Side-chain swaps in a minibinder against a bacterial DUF3168 protein

The target was a bacterial DUF3168 domain-containing protein.

Target sequence: MVQTASGEIQAAIGNVLVPGGNLDATLTSLGITGIFDQRGVPENQPFDYITIGDTIETPNNTLGRRGYNNTVTIHIWSRQFGQKTVQAMIARLNQLFDQVHLNLATQAHVYTMYDQSMYLPQPDGLTLHAPVRYRFYTEE

Starting binder sequence: SPPIDTPEQPPHALIDLGFDWSSAMMAGRPPAVPDALEREFRRVVRDHAKTPAQRFLGRQIEAYIEETKREYRN

Computed backbone of the complex, before any changes:
């Protein structure tokens, strides 16, 4: 049966960031007020917050097994002065995802890798946007 | 209202192209690969970055590319 991993990966990211329905305590202490998909940010959401981007999935088959590569960008939106707090948020995301095992509903998680991040000051002069990209490898 | 950072297709494409370009550079791909990604980035800016915010993001990603080129050469 041909499947995709993207939905399971999105769900697993949510579960890691909001364990037991509560936002990760370290991210909260750093100032994260909420985590949303890109289309679900409430109007007037207080900064700082995280959005989870859509997945980009490609096949990565081996002999005898179907596999999938998924790339997901997690976006930090921050209005704290300077880059130090955002850097700590990225470090926490890496602790949560980089080379960490994920429990998926049906797929076998092979690994997750931190890819890259950027620091993008926004035109409003107040907001720092930090996209943080991860790669997820899974097999059926 | 949703923040200015609410994604539209061009802003996501610009960020992804910047990351894909950087990945190609870090992986040591033949120069045609990162060059093609940079050309596609410039095309997306030219053809699809319509608002001032989208154009500003384009300039930010371009600066990211140019700074990365300097770091890899030095």
């Amino acid at each position: 049966m041909v499947q995709t991993a993207s939905g399971e990966i999105q769900a697993a990211i949510g579960n890691v960031l909001v364990p037991g329905g509560n936002l990760d305590a370290t991210l909260t202490s750093l100032g994260i007020t909420g985590i949303f998909d890109q289309r679900g940010v409430p109007e007037n959401q207080p900064f700082d917050y995280i959005t989870i981007g859509d997945t980009i999935e490609t096949p990565n088959n081996t002999l005898g097994r179907r596999g999938y590569n998924n790339t997901v960008t997690i976006h930090i939106w921050s209005r704290q002065f300077g880059q130090k707090t955002v850097q700590a948020m990225i470090a926490r995301l890496n602790q949560l995802f980089d080379q960490v095992h994920l429990n998926l509903a049906t797929q076998a998680h092979v690994y997750t890798m931190y890819d890259q991040s950027m620091y993008l000051p926004q035109p409003d002069g107040l907001t720092l946007h930090a996209p943080v990209r991860y790669r997820f490898y899974t097999e059926e | 209202s949703p923040p200015i950072d609410t994604p539209e297709q061009p802003p996501h494409a610009l960020i992804d192209l910047g990351f894909d370009w950087s990945s190609a550079m870090m992986a040591g791909r033949p120069p045609a690969v990162p060059d093609a990604l940079e050309r596609e980035f410039r095309r997306v800016v030219r053809d699809h970055a319509k608002t001032p915010a989208q154009r500003f993001l384009g300039r930010q990603i371009e600066a990211y590319i140019e700074e990365t080129k300097r770091e890899y050469r030095n």

All structures and effects on binding described here were computed, and are plausible estimates rather than measurements.

(1) The first candidate carried Leu57Ile/Tyr64Phe in the binder's third helix, where Leu57 grazed target Leu120 and Tyr64 rested on target Met118. The pair was predicted to be neutral, and the starting design remained the running best. Ile57 met target Pro123 and Phe64 stayed on Met118. New contacts near the binder's N-terminus may have offset Gln60 losing its hold on target Leu120 and Pro121.

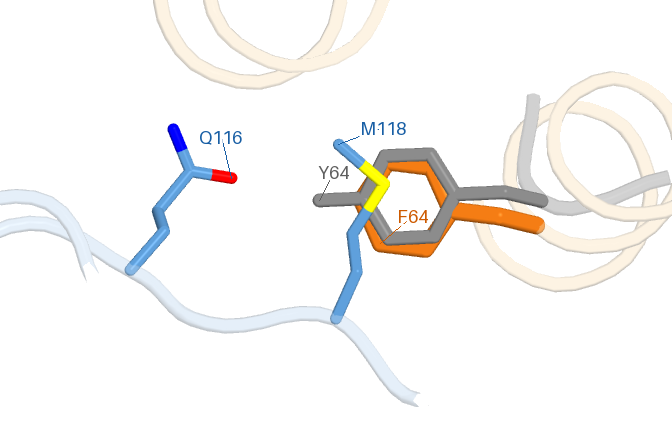
Tyr64Phe beside target Gln116 and Met118, with the old side chain gray, the new one orange and target residues blue. Each close-up shows one of several predicted models, with close polar atoms joined by dashes; the text counts only contacts that most of the models share.

(2) Ser1Leu/Asp5Pro altered two residues of the N-terminal loop, neither in steady contact with the target. The swaps were predicted to be tolerated, without gain, and were set aside. The pose shifted, but Leu1 found no partner and Pro5 only brushed target Arg79.

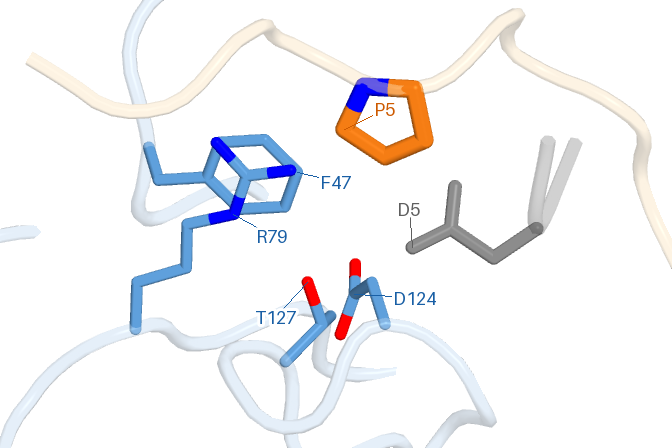
Asp5Pro near target Phe47, Arg79, Asp124 and Thr127, with the old binder laid onto the new pose.

(3) Gly18Phe placed an aromatic ring at a first-helix position that had made no lasting target contact. This candidate was a better predicted binder and became the running best. Phe18 lay against target Met118, and binder Tyr64 gained a hydrogen bond to the backbone of target Tyr119. The ring probably covered hydrophobic surface that glycine could not reach.

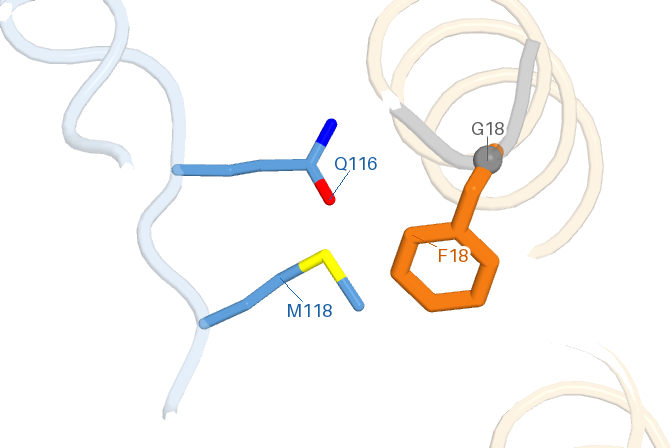
Gly18Phe with target Gln116 and Met118.

(4) Pro2Trp/Phe19Trp changed a loop proline with no steady partner and a first-helix phenylalanine with several. Phe19 sat against target Gln116, Ser117, Met118, Pro131 and Arg133, and made a backbone hydrogen bond with Gln116. The candidate ranked far lower and was discarded. It could not be placed reliably on the target. Tryptophan may have been too bulky for the Phe19 site, although the loop swap could have contributed.

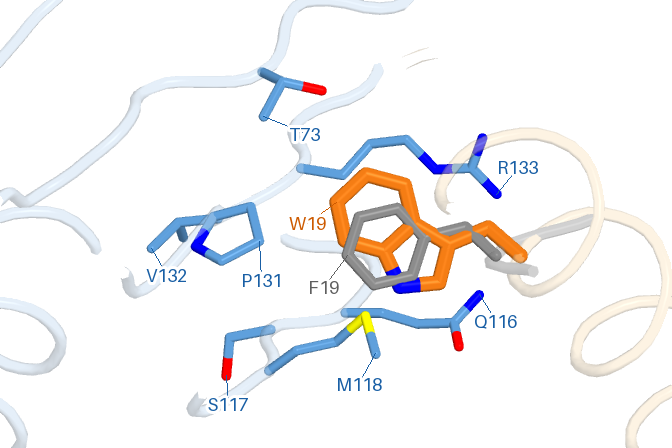
Phe19Trp among target Gln116, Ser117, Met118, Pro131 and Arg133.

(5) Phe19His exchanged the same closely surrounded ring for a smaller, polar one. The swap was predicted to be severely damaging and was not kept. No dependable binding mode emerged, suggesting that aromatic character was insufficient and that the surface around target Met118 and Pro131 favored a nonpolar partner.

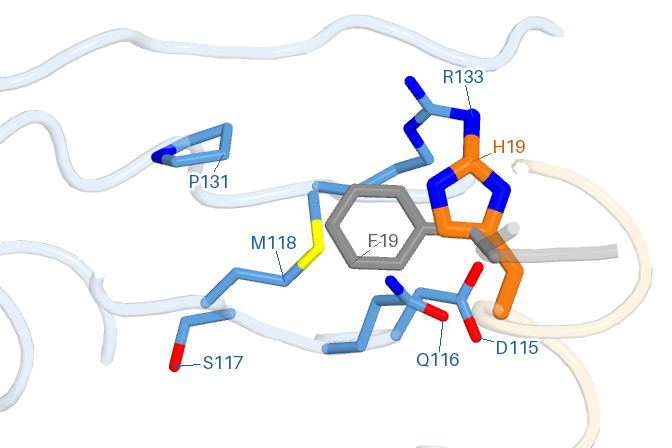
Phe19His with target Gln116, Met118, Pro131 and Arg133.

(6) Phe19Met/Ser22Thr replaced that ring again, along with a nearby serine that hydrogen-bonded to target Gln116. The result was a poorer predicted binder, leaving the running best unchanged. Met19 retained the phenylalanine's partners, but Thr22 scarcely reached Gln116, and binder Met26 and Tyr64 came away from target Gln116 and Met118, respectively. Either a looser fit at position 19 or the missing hydrogen bond could have been responsible.

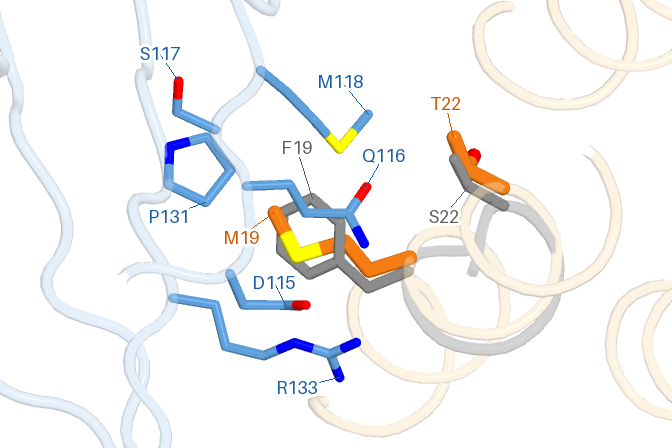
Phe19Met/Ser22Thr with target Gln116, Ser117, Met118, Pro131 and Arg133.

(7) Ile15Asp introduced a charge into the first helix, where isoleucine had nestled against target Leu120 and Pro131. It was predicted to be strongly deleterious and was dropped. The binder's position became uncertain, probably because a carboxylate is costly to strip of water and bury against nonpolar side chains.

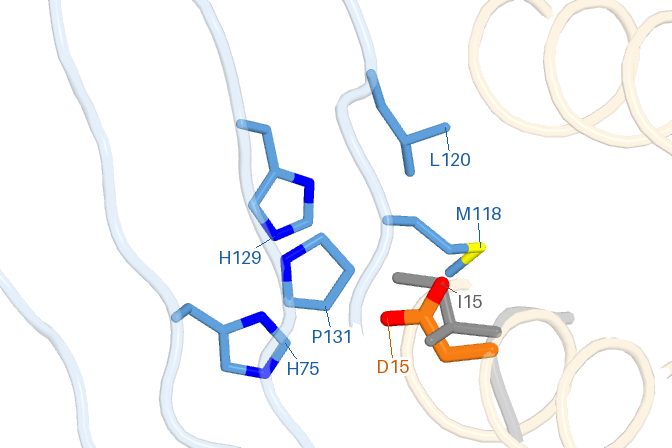
Ile15Asp beside target Met118, Leu120, His129 and Pro131.

(8) Ser1Tyr enlarged the binder's first residue, which in the running best lightly touched target Phe47 and Arg79. The candidate ranked about level and was not adopted. The pose moved and Tyr1 made no persistent contact, suggesting that this end of the chain contributed little.

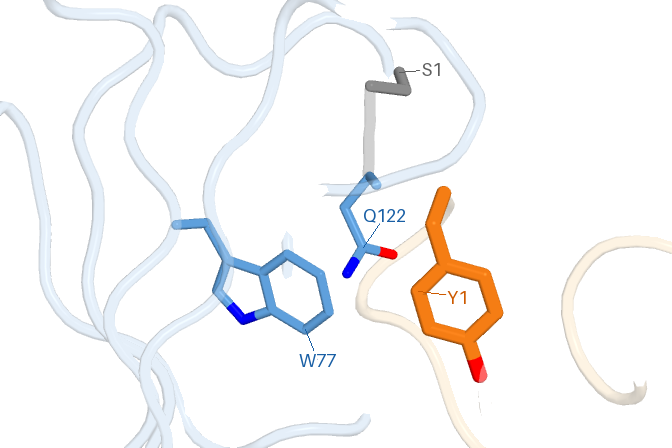
Ser1Tyr near target Trp77 and Gln122, with the old binder laid onto the new pose.

(9) Asp16Glu/Trp21Phe modified the first helix, where Asp16 formed a salt bridge with target Arg133 and Trp21 had no regular target partner. Predicted to be beneficial, both swaps entered the running best. Glu16 kept the bridge, packed against target Ile56, hydrogen-bonded to Thr73 and added a backbone hydrogen bond with Arg133. Binder Ile15 also reached target Met118, while Phe21 stayed out of contact. Glutamate's extra methylene offered a plausible explanation, though neither swap was tested alone.

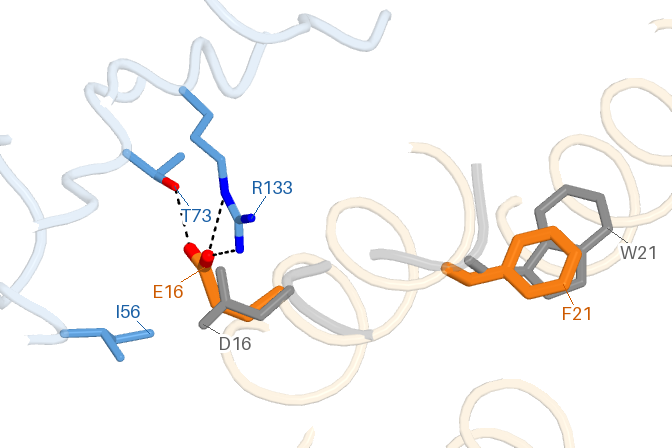
Asp16Glu/Trp21Phe with target Ile56, Thr73 and Arg133.

(10) Ile15Val/Glu16His altered adjacent residues, the first lying on target Met118, Leu120 and Pro131 and the second engaging Ile56, Thr73 and Arg133. This was a much poorer predicted binder and went no further. No trustworthy arrangement of the complex was obtained. Valine may have underfilled the hydrophobic site, and histidine lacked the negative charge that had paired with Arg133.

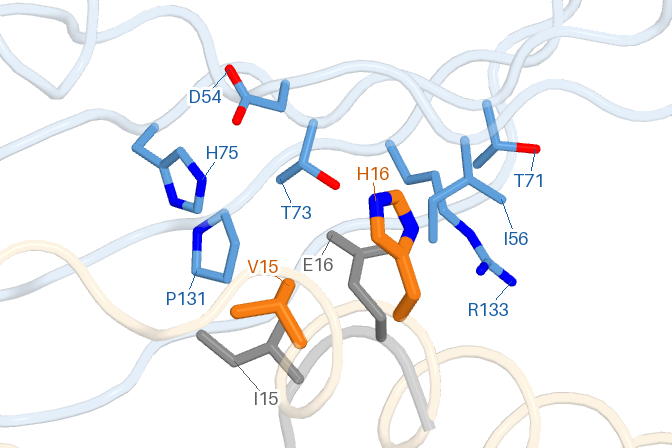
Ile15Val/Glu16His with target Ile56, Thr73, His75, Pro131 and Arg133.

(11) Pro10Leu replaced a proline early in the first helix that had no stable contact with the target. The candidate ranked higher and took over as the running best. Leu10 likewise had no partner, and binder Leu57 lost its contact with target Leu120, so the contacts did not explain the gain. Leucine may simply have suited the helix better.

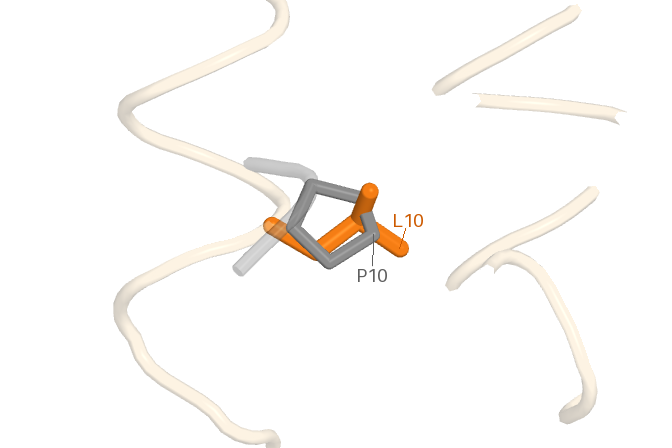
Pro10Leu, with no target residue close enough to be drawn.

(12) Glu16Asp/Asp20Met changed two acidic residues that each formed a salt bridge with target Arg133; Glu16 also contacted Ile56 and Thr73. The combination was predicted to be highly damaging and was rejected. Asp16 only skimmed Ile56 and Thr73, Met20 made slight contact with Arg133, and both bridges were gone. Aspartate at position 16 had bridged to Arg133 earlier, so the likely problem was the loss of both charge pairs, rather than shortening alone.

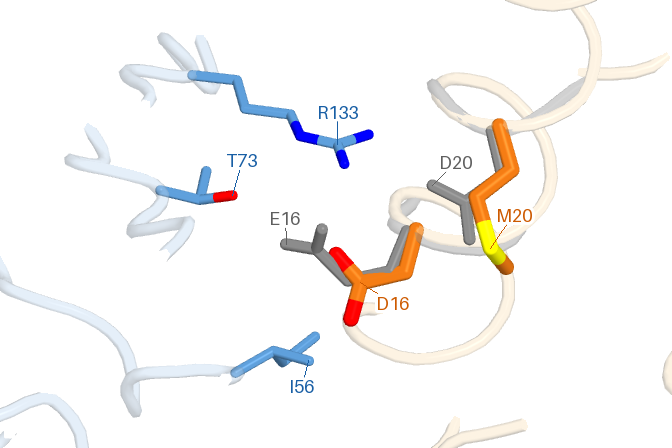
Glu16Asp/Asp20Met with target Ile56, Thr73 and Arg133.

(13) Pro3Tyr/Phe18Ala combined a swap at a loop position lacking steady contacts with removal of the ring that covered target Met118. The candidate ranked much lower, and the running best stood. Tyr3 found no partner and Ala18 hardly reached Met118, while binder Tyr64 moved its hydrogen bond from the backbone of target Tyr119 to Gln116. This largely reversed the contacts gained with Gly18Phe, pointing to the missing ring as the probable cause.

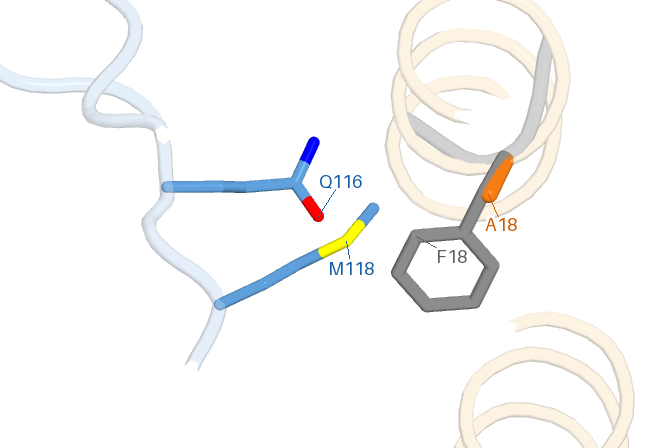
Phe18Ala with target Gln116 and Met118.

(14) Pro11Met/His12Asp changed neighbors in the first helix. Pro11 had no consistent target contact, whereas His12 hydrogen-bonded to target Gln38 and leaned on both Gln38 and His75. The pair was predicted to be advantageous and was carried forward. Met11 packed against target Trp77 and His129. Asp12 preserved the bond to Gln38 but lay near the like charge of target Asp54, and binder Glu16 lost its backbone hydrogen bond with Arg133. Methionine's new packing may have outweighed these drawbacks, although the swaps were not separated.

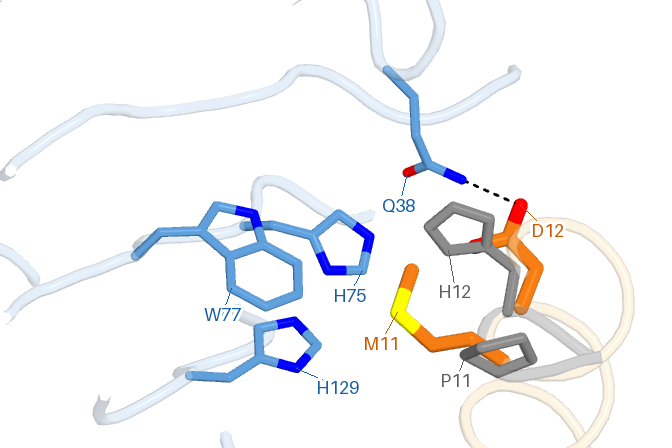
Pro11Met/His12Asp with target Gln38, His75, Trp77 and His129.

(15) Glu16Leu/Phe18Trp replaced the glutamate that engaged target Ile56, Thr73 and Arg133, and enlarged the ring on target Met118. Together the swaps were predicted to be deleterious, and neither was retained. Leu16 still met Ile56 but could form neither the hydrogen bond nor the salt bridge. Trp18 touched both Met118 and Gln116. The lost polar interactions probably mattered, leaving the merit of tryptophan unresolved.

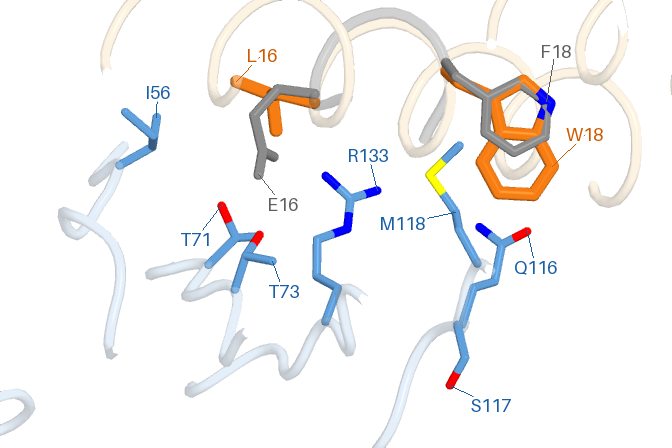
Glu16Leu/Phe18Trp with target Ile56, Thr73, Gln116, Met118 and Arg133.

(16) Glu8Ile/Arg29Ala removed two charges: a first-helix glutamate that just reached target Gln38, and a loop arginine without a steady target partner. The candidate was a better predicted binder and became the running best. Ile8 settled against target Gln38 and Arg39, perhaps using the nonpolar stems of their side chains. Ala29 made no lasting contact, though an indirect contribution could not be excluded.

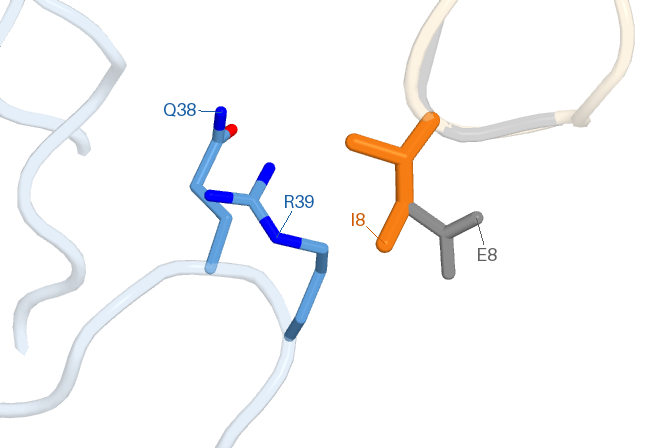
Glu8Ile with target Gln38 and Arg39.

Candidate 16 was the best overall and a far better predicted binder than the starting design. It carried Glu8Ile/Pro10Leu/Pro11Met/His12Asp/Asp16Glu/Gly18Phe/Trp21Phe/Arg29Ala, and its interface was modelled with confidence.

Final binder sequence: SPPIDTPIQLMDALIELFFDFSSAMMAGAPPAVPDALEREFRRVVRDHAKTPAQRFLGRQIEAYIEETKREYRN

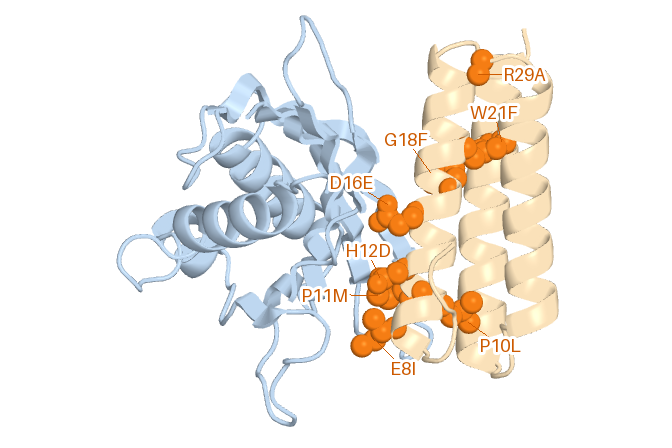
The final complex, with the target pale blue, the binder pale orange and side chains that differ from the start as orange spheres.

The predictions favored a first helix that laid hydrophobic side chains across the target's strands: Ile15 on target Met118, Leu120 and Pro131, Phe18 on Met118, and Phe19 between Gln116, Met118, Pro131 and Arg133. Beside this core, they favored acidic partners for target Arg133, namely Asp20 and a glutamate at position 16 long enough to reach Thr73 as well. Nonpolar Ile8 and Met11, each introduced with another swap, extended the interface to target Gln38, Arg39, Trp77 and His129. Binder Ser22 and Ser23 supplied hydrogen bonds to target Gln116, while Phe56, Gln60 and Tyr64 of the third helix lined the stretch from target Met118 to Pro123.

The predictions argued against a charge at binder position 15 or a polar ring at 19. With less certainty, because the swaps were paired, they also disfavored other replacements of Phe19, a small side chain at 18, and loss of the acids facing target Arg133. Swaps in the N-terminal loop offered no evident predicted benefit.